Designing a minibinder against ribosomal silencing factor RsfS

RsfS is a bacterial protein that dampens translation by keeping the two ribosomal subunits apart. The target here comes from the PVC group of bacteria.

Target sequence: MEKTDLEIIAELTAFLDDRKAENIVVLDLREHANIADYFVIATGANKPHLKALYDGLQKLFKNAGFKGFHKEGVPDSGWMIMDYQGIMVHIFEQELREFYDLEKLWKDAPRMALGGVE

The site on RsfS combines hydrophobic strand residues, including F39, W79, I81 and M88, with a helix carrying F99, Y100 and L105. Loops contribute N34, I35, W106 and the acidic D37 and D108.

Starting minibinder: MIKITIDFKKIYSKYKSLREAARAAFREIRKAGEAVVKNKNVKVEVINVFEVAEKYKNKRYIDFLLGPLAGMPGGDKEVAKEIKEYIKKILK

Each step makes substitutions in the binder and compares the result with the best design so far. All structures and effects on binding come from computation, not from experiment.

Problem: What does F26→I + F64→Y do to the starting design?

Solution: It underperforms in silico. Position 26 in binder helix 2 loses its ring, and position 64 in helix 4 gains a hydroxyl. Neither the start nor the variant can be placed reliably on RsfS, so contacts cannot explain the result.

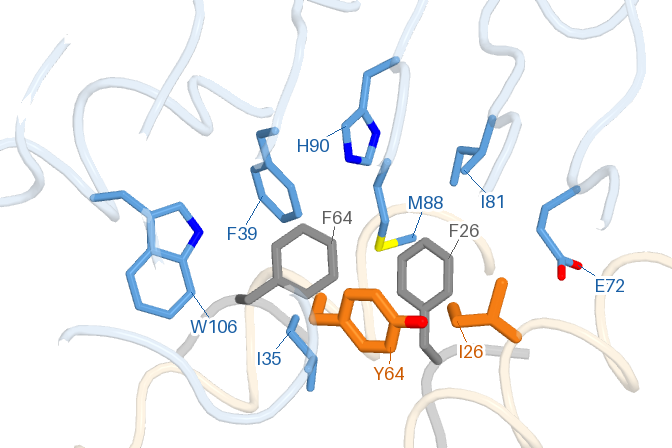
F26→I + F64→Y, with old side chains in gray, new ones in orange, and target residues including F39, I81 and M88 in blue. Here and below, any dashes link polar atoms that lie close in one sampled model; only those that persist from model to model count as bonds in the text.

Problem: How does R19→S + R60→L fare?

Solution: The pair is predicted to impair binding. Binder helices 2 and 4 each lose a positive charge, which might matter against an acidic target, but there is no dependable pose to check.

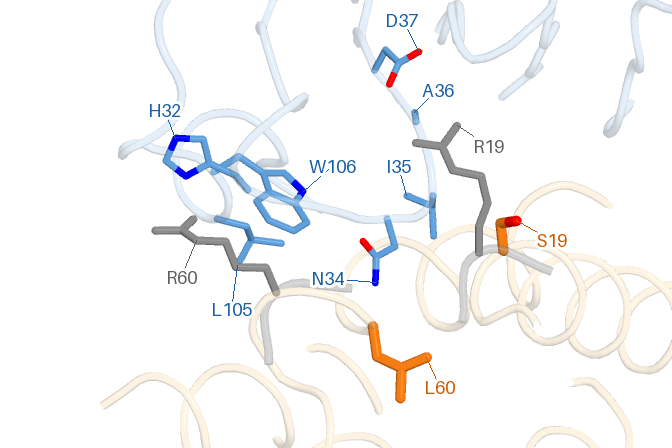
R19→S + R60→L near target N34, D37, L105 and W106.

Problem: What about L18→R + R60→H?

Solution: This variant underperforms the start in silico. A charge replaces a hydrophobic side chain in binder helix 2, and a shorter, mostly neutral ring replaces arginine in helix 4. The binding mode remains unresolved.

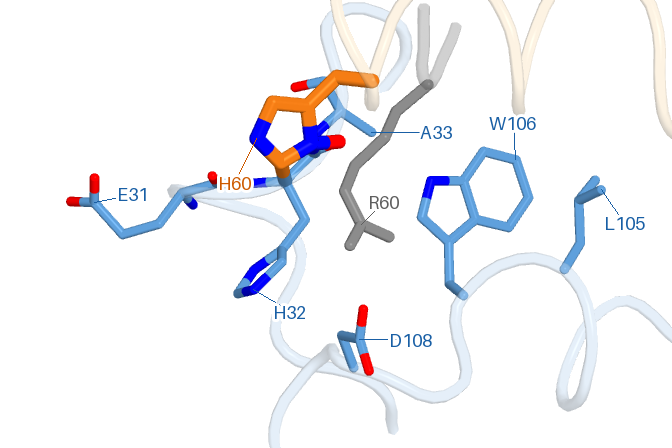
R60→H beside target H32, L105, W106 and D108.

Problem: Does R23→A + E34→G help?

Solution: No, it is predicted to impair binding. Both substitutions remove charged side chains from binder helix 2. Glycine may also loosen that helix, though no trustworthy complex supports the idea.

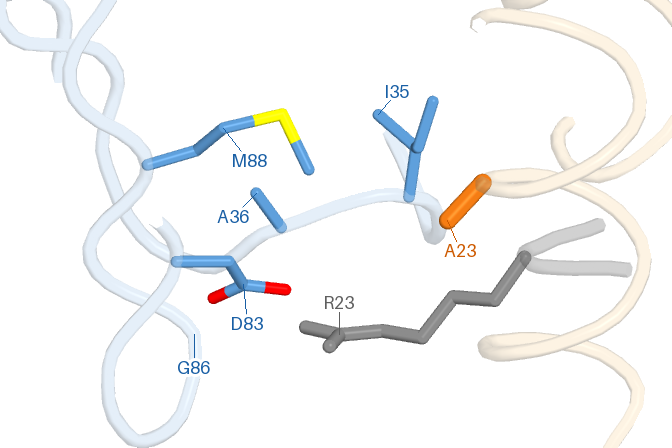
R23→A with target I35, D83 and M88.

Problem: What follows from R19→H + A22→L?

Solution: In silico, it underperforms the start. Neighboring turns of binder helix 2 lose a charge and gain hydrophobic bulk, but their partners on the target are uncertain.

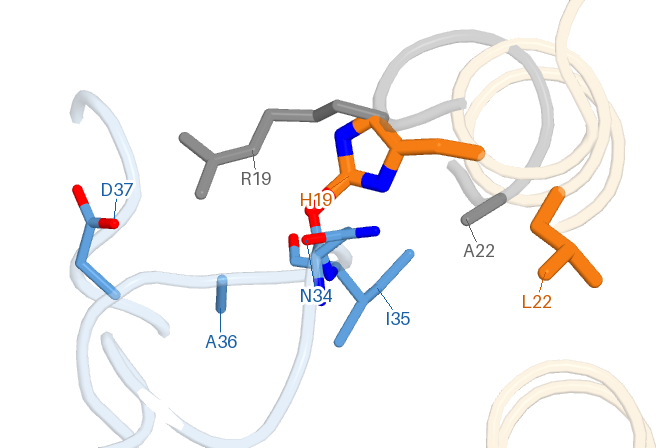
R19→H + A22→L beside target N34, I35, A36 and D37.

Problem: How does R27→V + L91→V compare?

Solution: Impaired binding is the prediction. Valine suits helices less well than the residues it replaces in binder helices 2 and 5, a possible cost that cannot be confirmed without a settled pose.

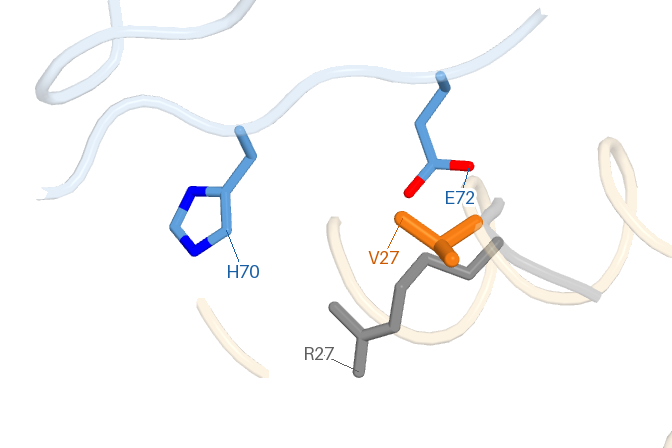
R27→V near target H70 and E72.

Problem: What is the effect of R27→S + M72→V?

Solution: Predicted binding is essentially unchanged. Shorter side chains in helix 2 and a loop leave the binder without a clear placement, and the start is retained.

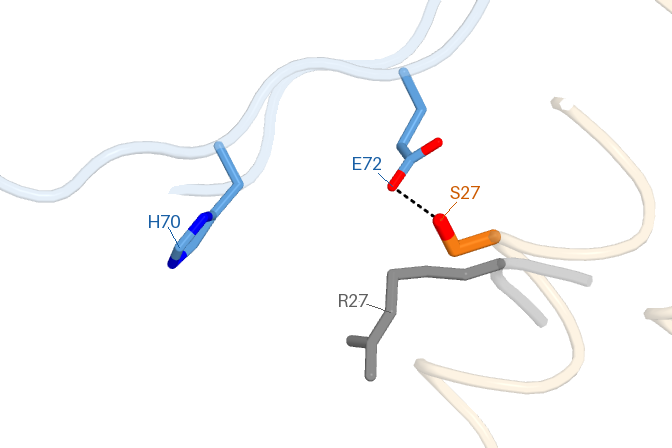
R27→S near target H70 and E72.

Problem: Does R23→Q + D63→Y make a difference?

Solution: It underperforms in silico. Binder helices 2 and 4 each trade a charged residue for a neutral one, with no reliable contacts to interpret. The start is still the best design so far.

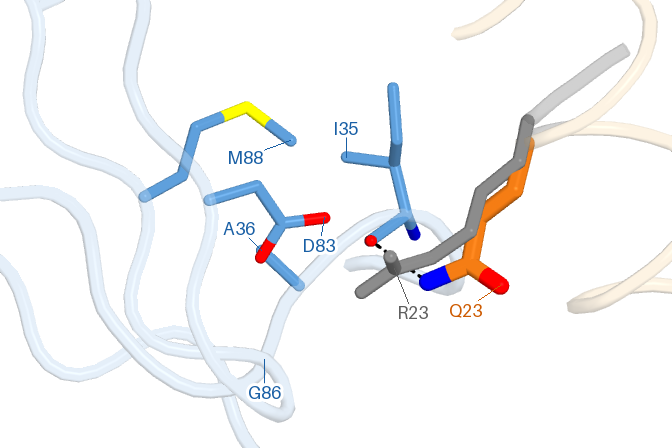
R23→Q with target I35, D83 and M88.

Problem: What happens with Y61→D + G67→W?

Solution: The pair outperforms the start in silico, and both substitutions are carried forward. The binder now has a well-defined pose, with both positions on helix 4 facing RsfS. Binder D61 rests against target A33, N34 and I35, hydrogen bonding to the backbone of the latter two and to the N34 side chain. Binder W67 lies against target Y100 and hydrogen bonds to its backbone.

A short carboxylate is a natural partner for a loop's exposed amides, and tryptophan offers a broad surface to an aromatic neighbor. Either could explain the gain, since they arrive together.

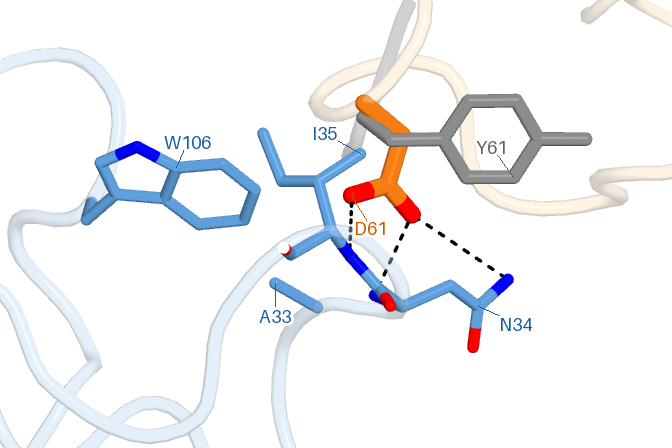
Y61→D among target A33, N34, I35 and W106.

Problem: How does this design respond to Y56→M + D61→K?

Solution: It underperforms badly in silico, and the pose becomes uncertain. Binder Y56, in helix 3, had touched target N34, so both substitutions disturb contacts with the same loop. Lysine's side chain cannot accept hydrogen bonds as aspartate's does, which plausibly contributes.

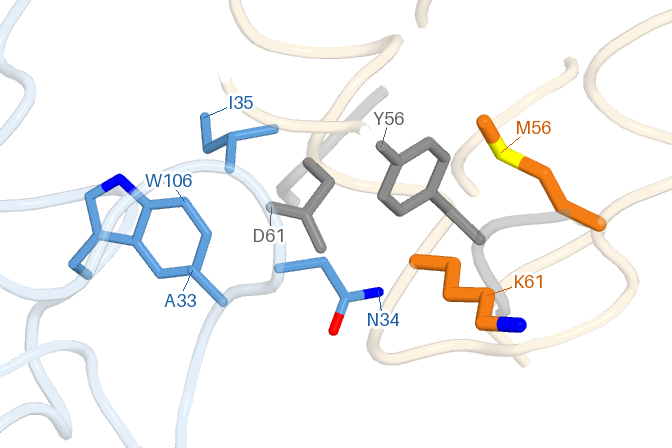
Y56→M + D61→K, laid onto the earlier design's pose, with target A33, N34, I35 and W106.

Problem: What comes of R60→D + W67→G?

Solution: Predicted binding holds about level, and the pair is not kept. Binder position 60 loses its salt bridge to target D108 and its contact with L105, but still meets W106. Binder G67 hydrogen bonds to target Y100 through its own backbone. New contacts elsewhere, including a salt bridge from binder R30 to target E72, may offset the losses.

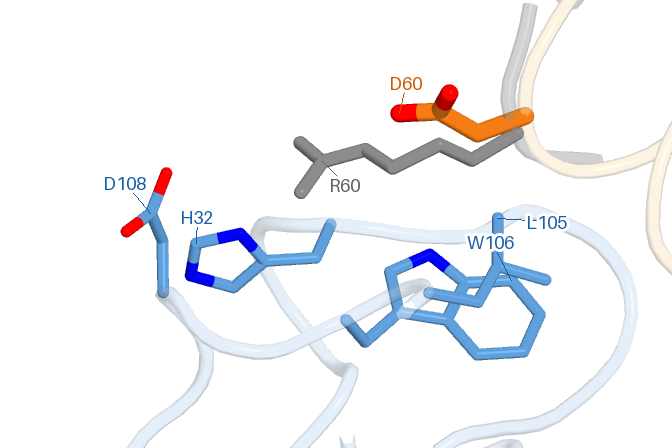
R60→D beside target H32, L105, W106 and D108.

Problem: And V52→G + W67→G?

Solution: This pair is predicted to impair binding severely, and no reliable pose survives. Binder V52 has no consistent target contact, while W67 had engaged target Y100. Because G67 is tolerated in the previous step, suspicion falls on G52, which may destabilize binder helix 3, although it is not tested alone.

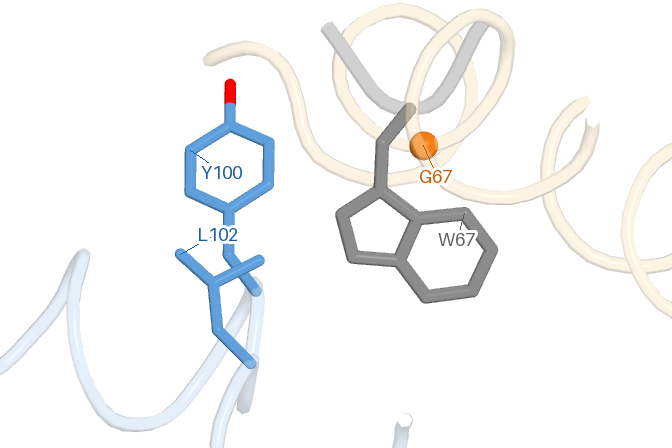
W67→G with target Y100 and L102.

Problem: Where does W67→G + P68→V lead?

Solution: It is predicted to improve binding and becomes the best design so far. Binder G67 only grazes target W79 and Y100, but V68 reaches both W79 and I81 on the target's strands, where proline met only W79. Binder A22 gains contact with target I35, and binder F26 exchanges target W79 for M88, while binder R27 and R30 lose contacts.

Replacing proline may regularize helix 4 while extending its hydrophobic contact, though the two substitutions share the result.

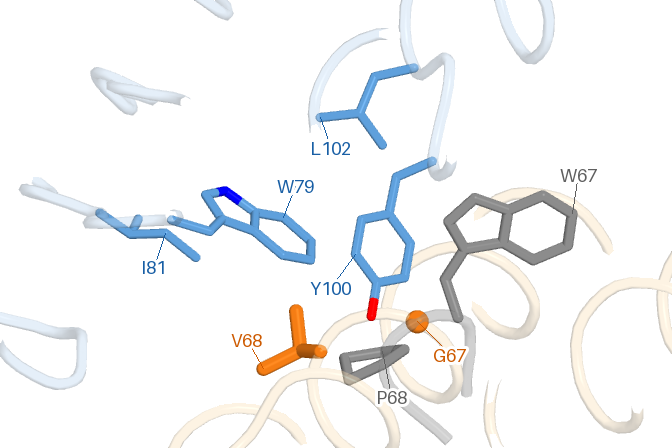
W67→G + P68→V with target W79, I81, Y100 and L102.

Problem: What does F26→H + F64→E do?

Solution: The variant underperforms by a wide margin in silico and loses its defined pose. Binder F64 had nestled among target I35, F39, W79, M88, H90, L102 and W106, while binder F26 lay against target E72, I81 and M88. Burying a glutamate in such a hydrophobic pocket is probably costly, and the more polar histidine may add to the penalty.

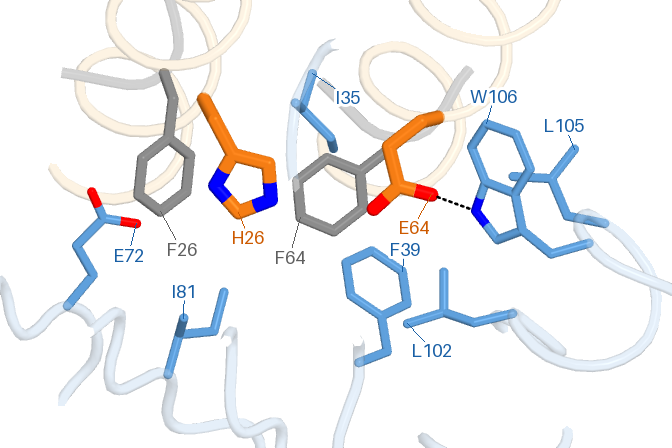
F26→H + F64→E among target residues including I35, F39, I81 and W106.

Problem: How does R60→G + D61→F turn out?

Solution: The prediction is sharply impaired binding, with no clear placement. Glycine removes the side chain that met target L105, W106 and D108, and phenylalanine cannot reproduce aspartate's hydrogen bonds to target N34 and I35. Both variants that replace binder D61 lose the pose, which suggests an anchoring role, though each carries a second substitution.

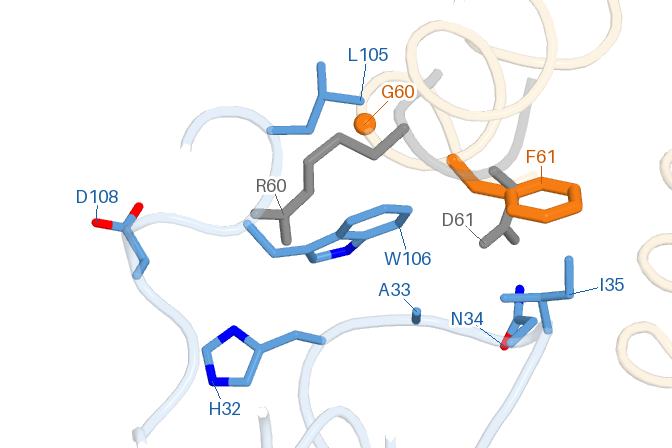
R60→G + D61→F near target N34, I35, L105, W106 and D108.

Problem: What is the result of L18→E + R60→A?

Solution: It underperforms in silico and is set aside. Binder E18 keeps leucine's contact with target N34 and adds a hydrogen bond. Binder A60 still touches target L105 and W106 but gives up the D108 salt bridge and a hydrogen bond to the H32 backbone. Binder A80 and K84 also lose touch with target F99. Together, these losses seem to outweigh the gains.

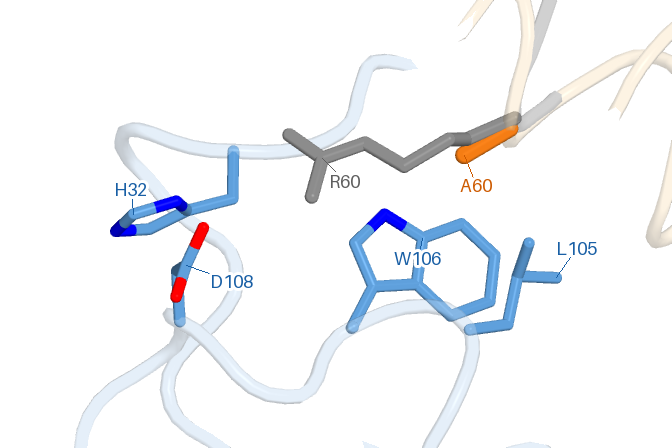
R60→A beside target H32, L105, W106 and D108.

Problem: What does R60→K + G67→M bring?

Solution: It strongly outperforms the best design so far in silico, and both substitutions stay. Where glycine made only glancing contact, binder M67 settles against target W79, Y100 and L105. Binder K60 loses arginine's links to target H32 and D108, but remains against L105 and W106 and hydrogen bonds to the L105 backbone. In binder helix 5, I87 and K88 take over from A80 and K81 in contacting target F99.

Flexible, nonpolar methionine plausibly fills the space between the target's strand and helix, but its share cannot be separated from lysine's.

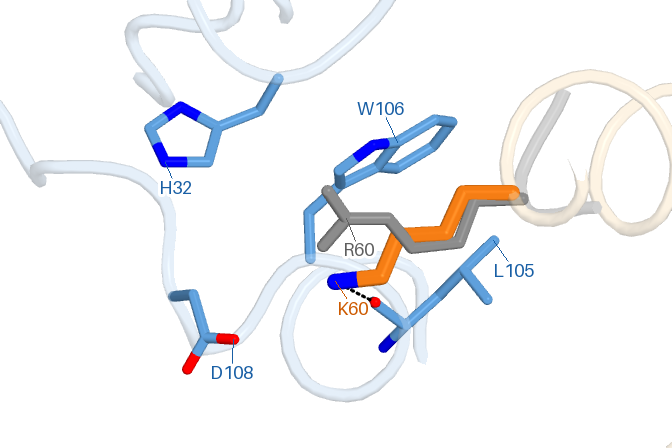
R60→K beside target H32, L105, W106 and D108.

The overall best design carries R60→K + Y61→D + G67→M + P68→V and is predicted to bind far better than the start.

Final sequence: MIKITIDFKKIYSKYKSLREAARAAFREIRKAGEAVVKNKNVKVEVINVFEVAEKYKNKKDIDFLLMVLAGMPGGDKEVAKEIKEYIKKILK

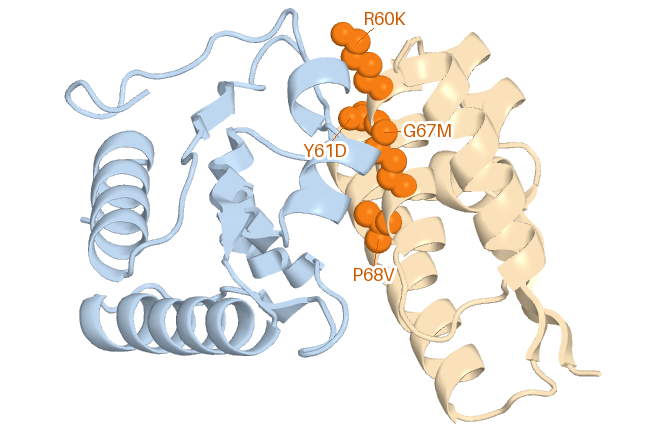
The whole final complex, with the target in pale blue, the binder in pale orange and the side chains that differ from the start as orange spheres.

The predictions favor a binder whose helix 4 carries the center of the interface. That means phenylalanine at 64 for the pocket around target F39, W79 and W106, a flexible hydrophobic side chain such as methionine at 67, and valine in place of proline at 68. Binder position 61 appears to want a short hydrogen bond acceptor, aspartate, for the loop at target N34 and I35. At binder position 60, lysine lies well along target L105 and W106, and a salt bridge to D108 seems optional.

Two other binder helices support this center in the model. On helix 2, A22 and F26 cover target I35 and I81, while R19 and R23 pair with target D37 and D83. On helix 5, K84, I87, K88 and L91 line the target helix around F99 and Y100.

Although the evidence comes from paired substitutions, the predictions argue against making binder positions 26 and 64 polar, replacing D61 with lysine or phenylalanine, cutting position 60 down to alanine or glycine, and putting glycine at 52, even though that position makes no steady contact with RsfS.